# Designing a minibinder for large ribosomal subunit protein mL53

The target is large ribosomal subunit protein mL53 from Unionidae.

Target sequence: MSLKIKQAIGTLLQTFHLRAIKNFKFSFDPYGNNTRSVRDMVFHMHSPRILQTNQNCSMKVNVMSDKSEPRIDITFVDGHKVLFKTENLTTLDILQRLKTFNAEKDPKKDENAAEAVAATKKGKIARKK

Starting binder: MDELLKVAEKELKKLIKKAKKKGVYFTDEQIETMKAELKYMAKYAKNDKQMKQMAKAIYYYFFPQN

Predicted starting complex, target first:
Amino acid sequence: MSLKIKQAIGTLLQTFHLRAIKNFKFSFDPYGNNTRSVRDMVFHMHSPRILQTNQNCSMKVNVMSDKSEPRIDITFVDGHKVLFKTENLTTLDILQRLKTFNAEKDPKKDENAAEAVAATKKGKIARKK
Amino acid sequence: MDELLKVAEKELKKLIKKAKKKGVYFTDEQIETMKAELKYMAKYAKNDKQMKQMAKAIYYYFFPQN
Repeated sequence: MSLKIKQAIGTLLQTFHLRAIKNFKFSFDPYGNNTRSVRDMVFHMHSPRILQTNQNCSMKVNVMSDKSEPRIDITFVDGHKVLFKTENLTTLDILQRLKTFNAEKDPKKDENAAEAVAATKKGKIARKK
Repeated sequence: MDELLKVAEKELKKLIKKAKKKGVYFTDEQIETMKAELKYMAKYAKNDKQMKQMAKAIYYYFFPQN
């Protein structure tokens, strides 16, 4: 179970991009409950590879002390705003939903990533000797 | 690049010290892992603000849960 989920997260992160996202705001209390997924997302979204996909994307980590529920507020470049109440969402859930929003707002996204992976796997070469 | 890493290490030390005051402790191994990740991220940070956010991201990733 957990290994397959980690692999699915890794696959989603390999092609993840911030091109459609204007800002991320992460809000959580470190001493509160059910904060693993929001803390994971903070870490993943600050990875150098992902940050380089949009250097104009604003990130804010809002640390709370009132045991309020964890959440992620996202504003897309088209002005659309989305709120994830992450208390009952896993990291995989959040990434999958973000992939859908990114795909709808970035028409070039998946074709380039799929081509790169496919190109590296084509290795059967006819030999002539 | 040295300047950004110094900013990040100072921020990480401050966060760890604050955690100790609240009874939250990190192992030496965890601290060395956090420092190694920070050194890697410092190569790609644009400014002090981003470097401090990277330090927070690493800190809360390793923050003990229950």

All structures and binding outcomes here are computed, and none is measured.

## Binder helices 2 and 3 and the tail

Q: What does Q53V do in the binder's third helix?

A: Computed binding goes down. Binder Gln53 hydrogen-bonds to target His46 and the backbone of target Met59. Valine rests against His46, but its hydrocarbon side chain can form neither bond, which probably explains the loss. The edit is dropped.

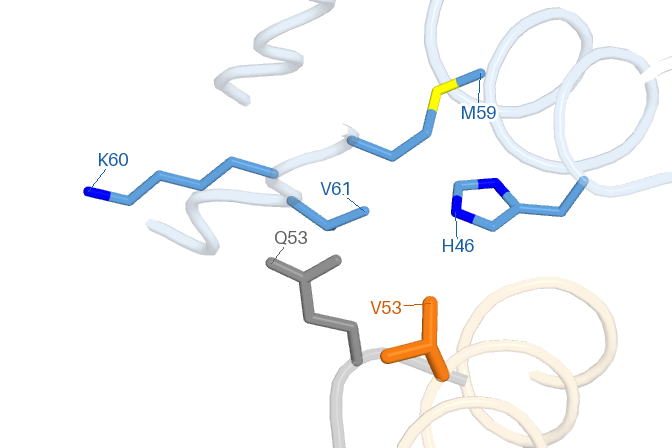
Q53V beside target His46, Met59, Lys60 and Val61, with the old side chain gray, the new one orange and target residues blue. These views use one predicted model apiece and draw its polar contacts as dashes; the text goes by what most predictions agree on, which may be fewer bonds.

Q: What happens with M41Y/F63L, in helix 2 and the C-terminal tail?

A: Predicted affinity is lower, and the starting design stays. Binder Met41 lies against target Phe43 and Pro48, whereas tyrosine meets His46, Ser47 and Pro48. Binder Leu63 keeps a backbone hydrogen bond to target Arg39 but loses phenylalanine's contacts with Pro30 and Tyr31. Either edit, or their combination, could be responsible.

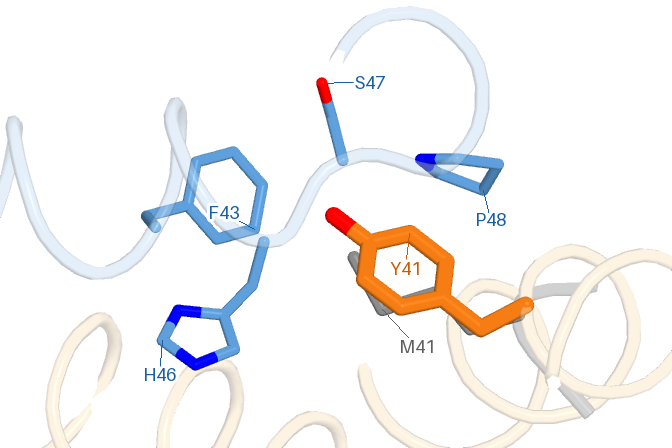
M41Y beside target Phe43, His46, Ser47 and Pro48.

Q: What does F63L do alone?

A: Computed binding is about the same, and the edit is not kept. This time binder Leu63 retains target Tyr31 as well as the bond to Arg39, giving up only Pro30. An aromatic ring seems unnecessary here.

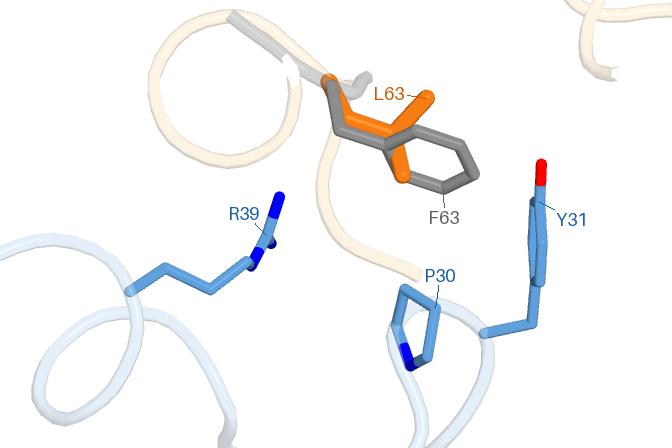
F63L beside target Pro30, Tyr31 and Arg39.

Q: And M41Y alone?

A: Computed binding goes up, making this the best design so far. Binder Tyr41 trades target Phe43 for Ser47 and keeps Pro48, while the backbone of binder Gln65 gains a hydrogen bond to target Arg39. Aromatic rings often sit well against proline, which may help. The separate effects of M41Y and F63L do not simply add up to their joint result.

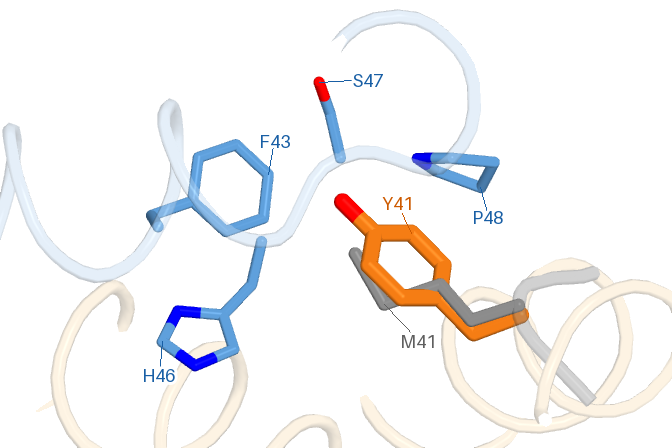
M41Y with target Phe43, His46, Ser47 and Pro48.

## Around target Phe43, His46 and Met59

Q: With Tyr41 in place, what comes of K22H/Q53N, in helices 1 and 3?

A: Predicted affinity is higher, and both edits are carried forward. Binder His22 leans on target Tyr31, as lysine did. Binder Asn53, one carbon shorter than glutamine, loses the hydrogen bond to target His46 and the packing against Met59, but keeps the bond to Met59's backbone. It and binder Lys56 now meet target Val61, while binder Tyr61 leaves target Asp40. The shorter amide may let the helix settle against the target's strand, though neither edit is tested alone.

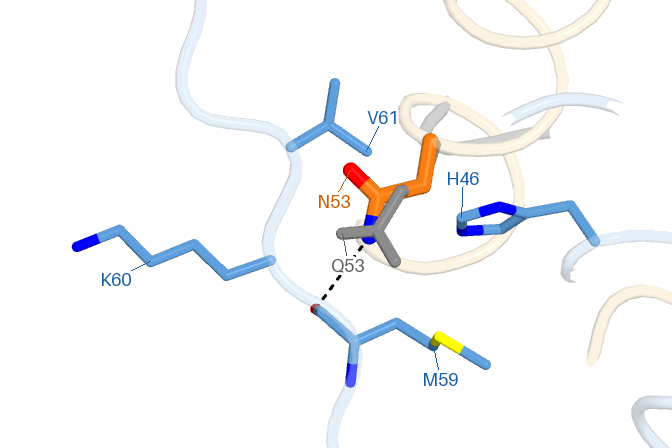
Q53N beside target His46, Met59, Lys60 and Val61.

Q: How does the design respond to A57V, midway along helix 3?

A: Computed binding goes down sharply, so alanine stays. Binder Ala57 nestles against target Val42 and His46, and valine additionally reaches Phe43. Despite some other new contacts, binder Asn53 loses target Met59 and Val61, and binder Gln50 loses target Leu51. The branched side chain probably wedges this stretch of helix away from the target.

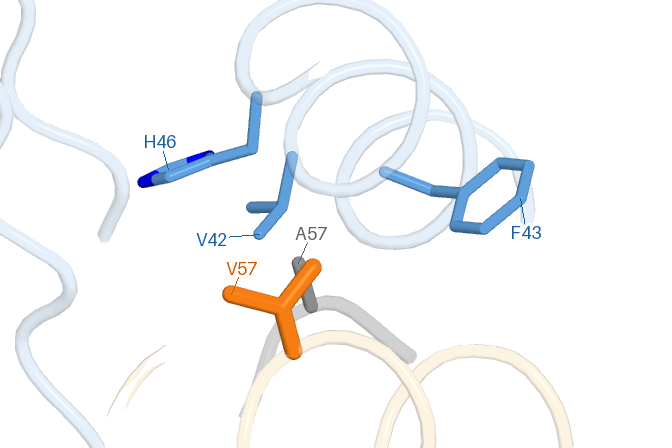
A57V beside target Val42, Phe43 and His46.

Q: What about A57H/Q65N, in helix 3 and the tail?

A: Predicted affinity is lower, and both are dropped. Binder His57 touches target Val42, His46 and Val61. Binder Asn65 hydrogen-bonds to target Pro30, Gly32 and Arg39, where glutamine only grazes Arg36 and Arg39. Yet binder Gln50 and Asn53 lose the same contacts as with A57V, again suggesting crowding at position 57.

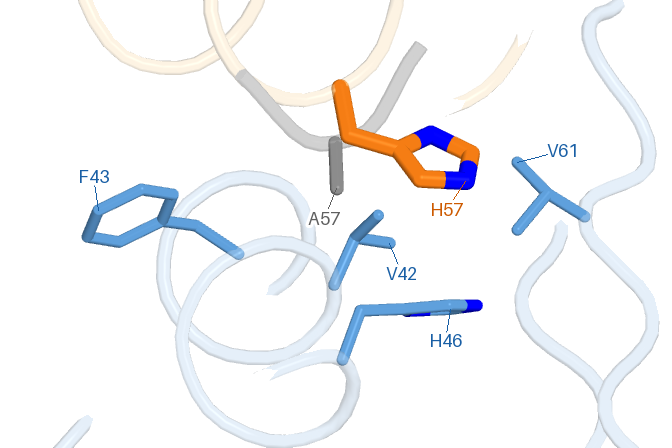
A57H beside target Val42, Phe43, His46 and Val61.

Q: What follows from E37M/Y59F, in helices 2 and 3?

A: Computed binding goes up, and both edits join the best design so far. Binder Glu37 has no lasting target contact, whereas methionine reaches target Phe43, a natural partner for a flexible, nonpolar chain. Binder position 59 has no steady partner before or after, and the backbone of binder Ala19 gains a hydrogen bond to target Tyr31. Met37 offers a plausible explanation, but its share cannot be separated from Phe59's.

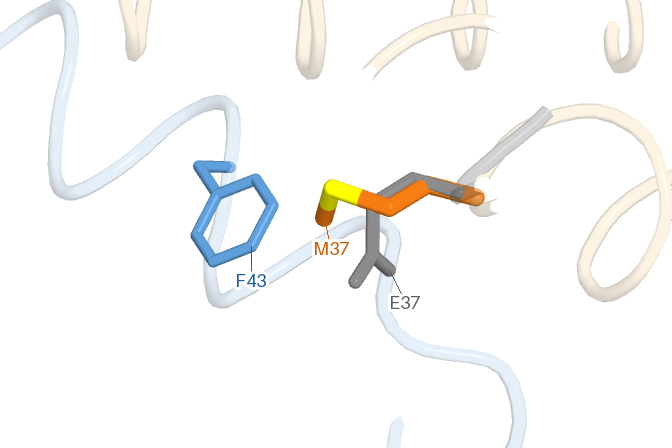
E37M beside target Phe43.

## The target's Tyr31 loop and Val61 strand

Q: How does K18E/A19S, in helix 1, fare?

A: Predicted affinity is essentially unchanged, and neither is kept. Binder position 18 only brushes target Tyr31 with either charge. Binder Ser19 preserves the hydrogen bond to Tyr31, presumably because that bond uses the binder's backbone.

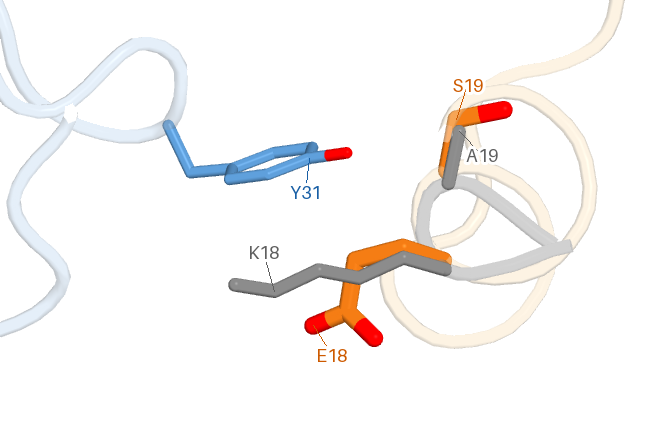
K18E/A19S beside target Tyr31.

Q: What is the effect of N53F, in helix 3?

A: Computed binding goes down, so asparagine stays. Binder Asn53 touches target His46 and Val61 and hydrogen-bonds to the Met59 backbone. Phenylalanine lies against target Lys60 and Val61 but cannot make that bond, and binder Gln50 loses target Leu51. Together with Q53V, this suggests that the target's backbone needs a polar partner here.

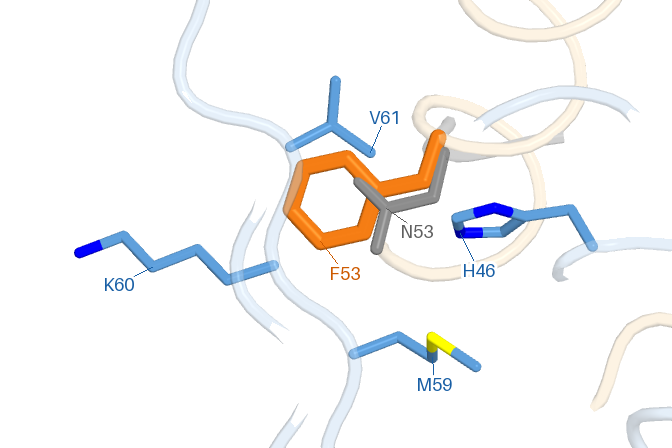
N53F beside target His46, Met59, Lys60 and Val61.

Q: What does K18F/H22V do in helix 1?

A: The pair lowers predicted affinity and is discarded. Binder Phe18 makes fuller contact with target Tyr31 than lysine does, and Val22 touches that ring as histidine did. However, backbone hydrogen bonds vanish between binder Ala19 and target Tyr31, and between binder Asn66 and target Thr35. The new packing may not repay those losses, although the contacts do not settle the cause.

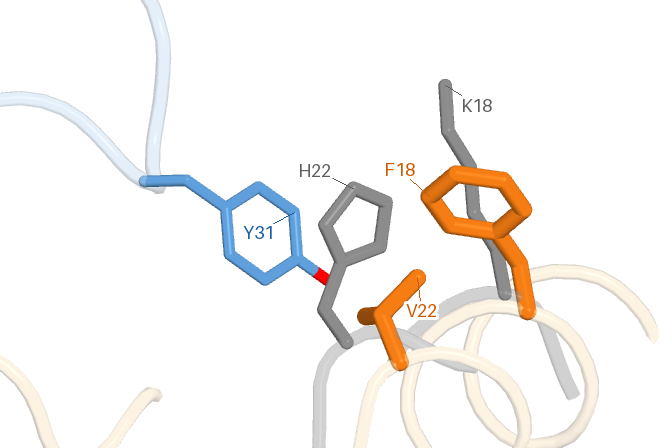
K18F/H22V beside target Tyr31.

## The target from Pro30 to Asp40

Q: What happens with A19S/F63L, in helix 1 and the tail?

A: Computed binding holds about level, and the pair is not kept. Binder Leu63 covers target Pro30 and Tyr31 as phenylalanine does, with a backbone hydrogen bond replacing the packing against Arg39. Binder Ser19 now only skims Tyr31, and binder Gln65 and Asn66 lose backbone bonds to target Arg39 and Thr35, respectively. Those bonds appear dispensable here.

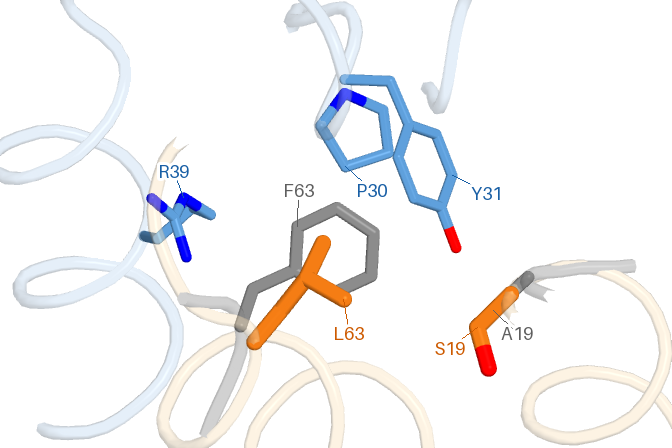
A19S/F63L beside target Pro30, Tyr31 and Arg39.

Q: And if the pair is K18E/F63L?

A: Predicted affinity hardly moves, so neither is adopted. Binder Glu18 now rests against target Tyr31, Leu63 repeats its contacts from the previous trial, and binder Asn66 loses target Thr35. Leucine again seems an adequate nonpolar substitute.

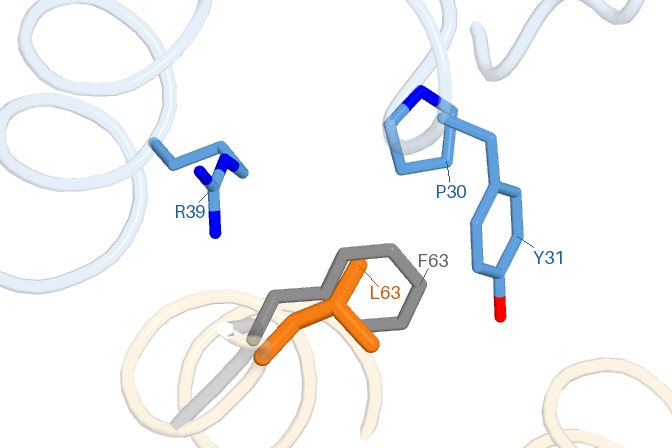
F63L with target Pro30, Tyr31 and Arg39.

Q: What comes of Q50V/Y61E, at opposite ends of helix 3?

A: Computed binding goes down, and both are dropped. Binder Val50 scarcely reaches target Leu51, which glutamine lies against. Binder Glu61 keeps tyrosine's backbone bond to target Arg36 and its contact with Phe43, but places a negative charge near target Asp40. Repulsion and the thinner Leu51 contact may both contribute.

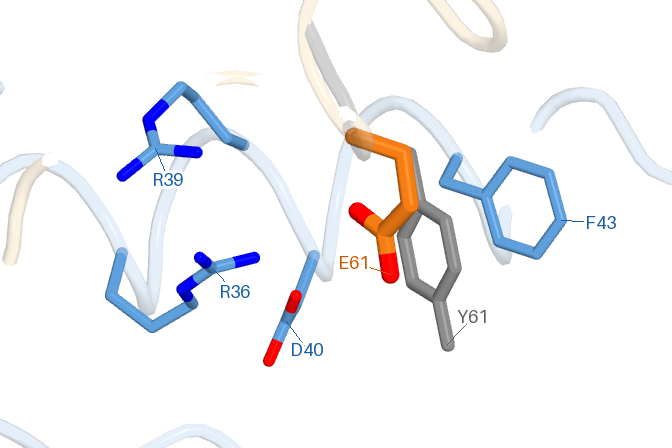
Y61E beside target Arg36, Arg39, Asp40 and Phe43.

Q: How does L38M/F63Y, in helix 2 and the tail, compare?

A: Predicted affinity is much the same, and neither is retained. Binder position 38 has no steady target partner either way. Binder Tyr63 leaves target Pro30 and Tyr31 and merely grazes Arg39, and a few contacts elsewhere lapse. Binder Pro64 and Lys18 take up Pro30 and Tyr31, respectively, which may compensate.

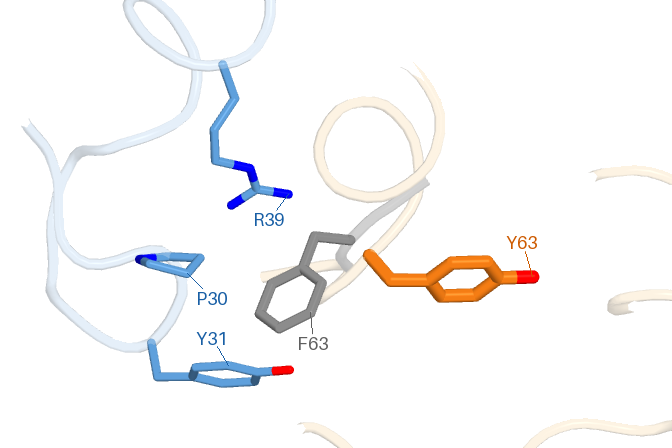
F63Y beside target Pro30, Tyr31 and Arg39.

Q: What about E9R/F63L, in helix 1 and the tail?

A: There is little change in computed binding, and the best design so far stands. Binder position 9 makes no lasting target contact with either charge, and Leu63 still covers target Pro30 and Tyr31. Binder Asn66 gains a hydrogen bond to the Tyr31 backbone, while binder Ala19, Gln65 and Asn66 lose backbone bonds, apparently at little net cost.

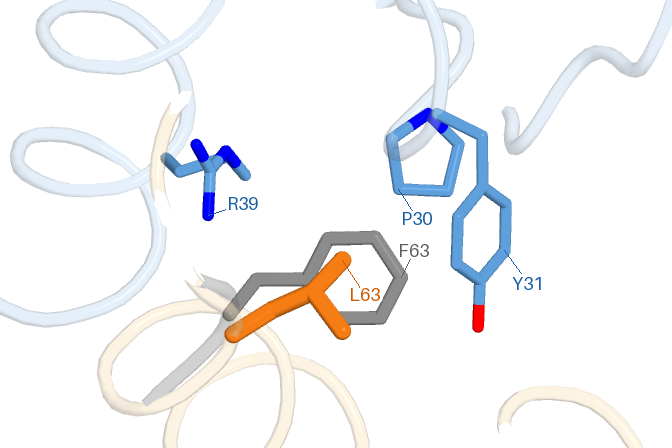
F63L near target Pro30, Tyr31 and Arg39.

Q: What does H22N/F63L do in the same two regions?

A: Predicted affinity stays about level, and the pair is set aside. Binder Asn22 takes over histidine's contact with target Tyr31. Binder Leu63 keeps target Pro30 and Tyr31, with backbone bonds to Arg36 and Arg39. Both replacements seem to preserve the fit around this loop.

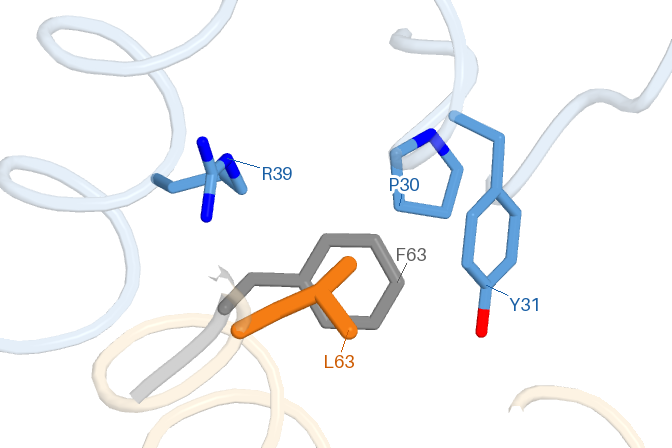
F63L alongside target Pro30, Tyr31 and Arg39.

Q: And H22R/F63Y, at those same positions?

A: Computed binding goes down, so neither is kept. Binder Arg22 still meets target Tyr31, while binder Tyr63 covers Pro30 and Tyr31 and bonds through its backbone to Arg39. Binder Ala19, Gln65 and Asn66 lose backbone bonds, but the same losses are tolerated with E9R/F63L, so the contacts do not explain this result.

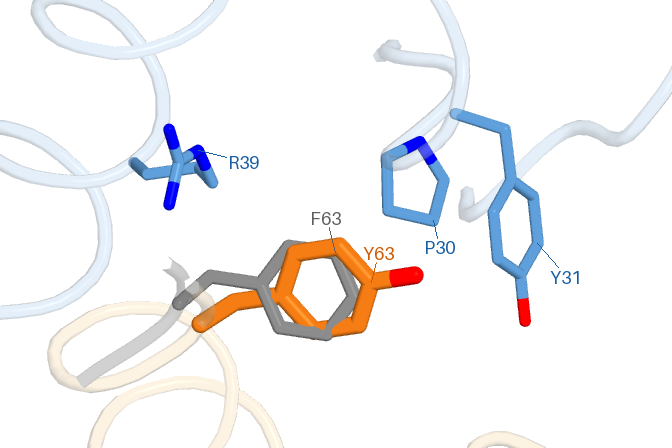
F63Y with target Pro30, Tyr31 and Arg39.

## The whole interface

The best design overall carries K22H/E37M/M41Y/Q53N/Y59F. Its predicted affinity is far higher than the starting binder's, and its interface is modelled with confidence.

Final binder: MDELLKVAEKELKKLIKKAKKHGVYFTDEQIETMKAMLKYYAKYAKNDKQMKNMAKAIFYYFFPQN

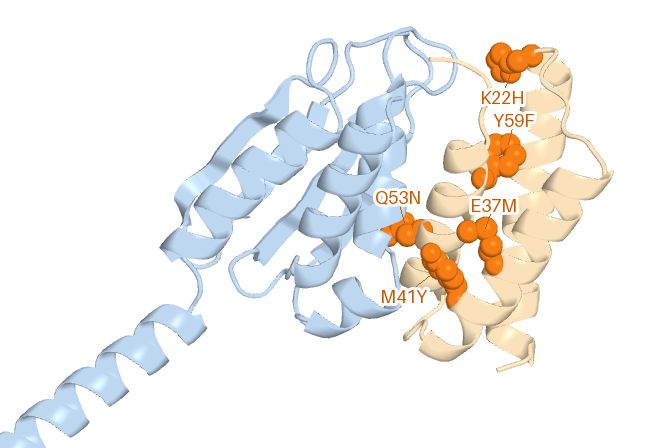
The final complex, with the target pale blue, the binder pale orange and side chains that differ from the start as orange spheres.

Binder helix 3 carries the center of the interface. The predictions favor an amide at position 53, able to bond to target Met59's backbone, and a small alanine at 57 against target Val42 and His46. Binder Ile58 and Tyr61 cover target Phe43, while binder Tyr60 spans target Phe28, Pro30, Arg39 and Val63. Positions 58 and 60 are never edited, so their importance is inferred from contacts alone.

On helix 2, the predictions favor tyrosine at 41 against target Ser47 and Pro48 and, tested only with Y59F, methionine at 37 against target Phe43. Around target Tyr31 they allow some freedom: histidine or asparagine at binder position 22, and phenylalanine or usually leucine at 63.

They disfavor nonpolar replacements at binder position 53 and extra bulk at 57, even when it adds contacts. Less certainly, because the evidence comes from paired edits, they also argue against valine or arginine at 22 and a negative charge at 61 beside target Asp40.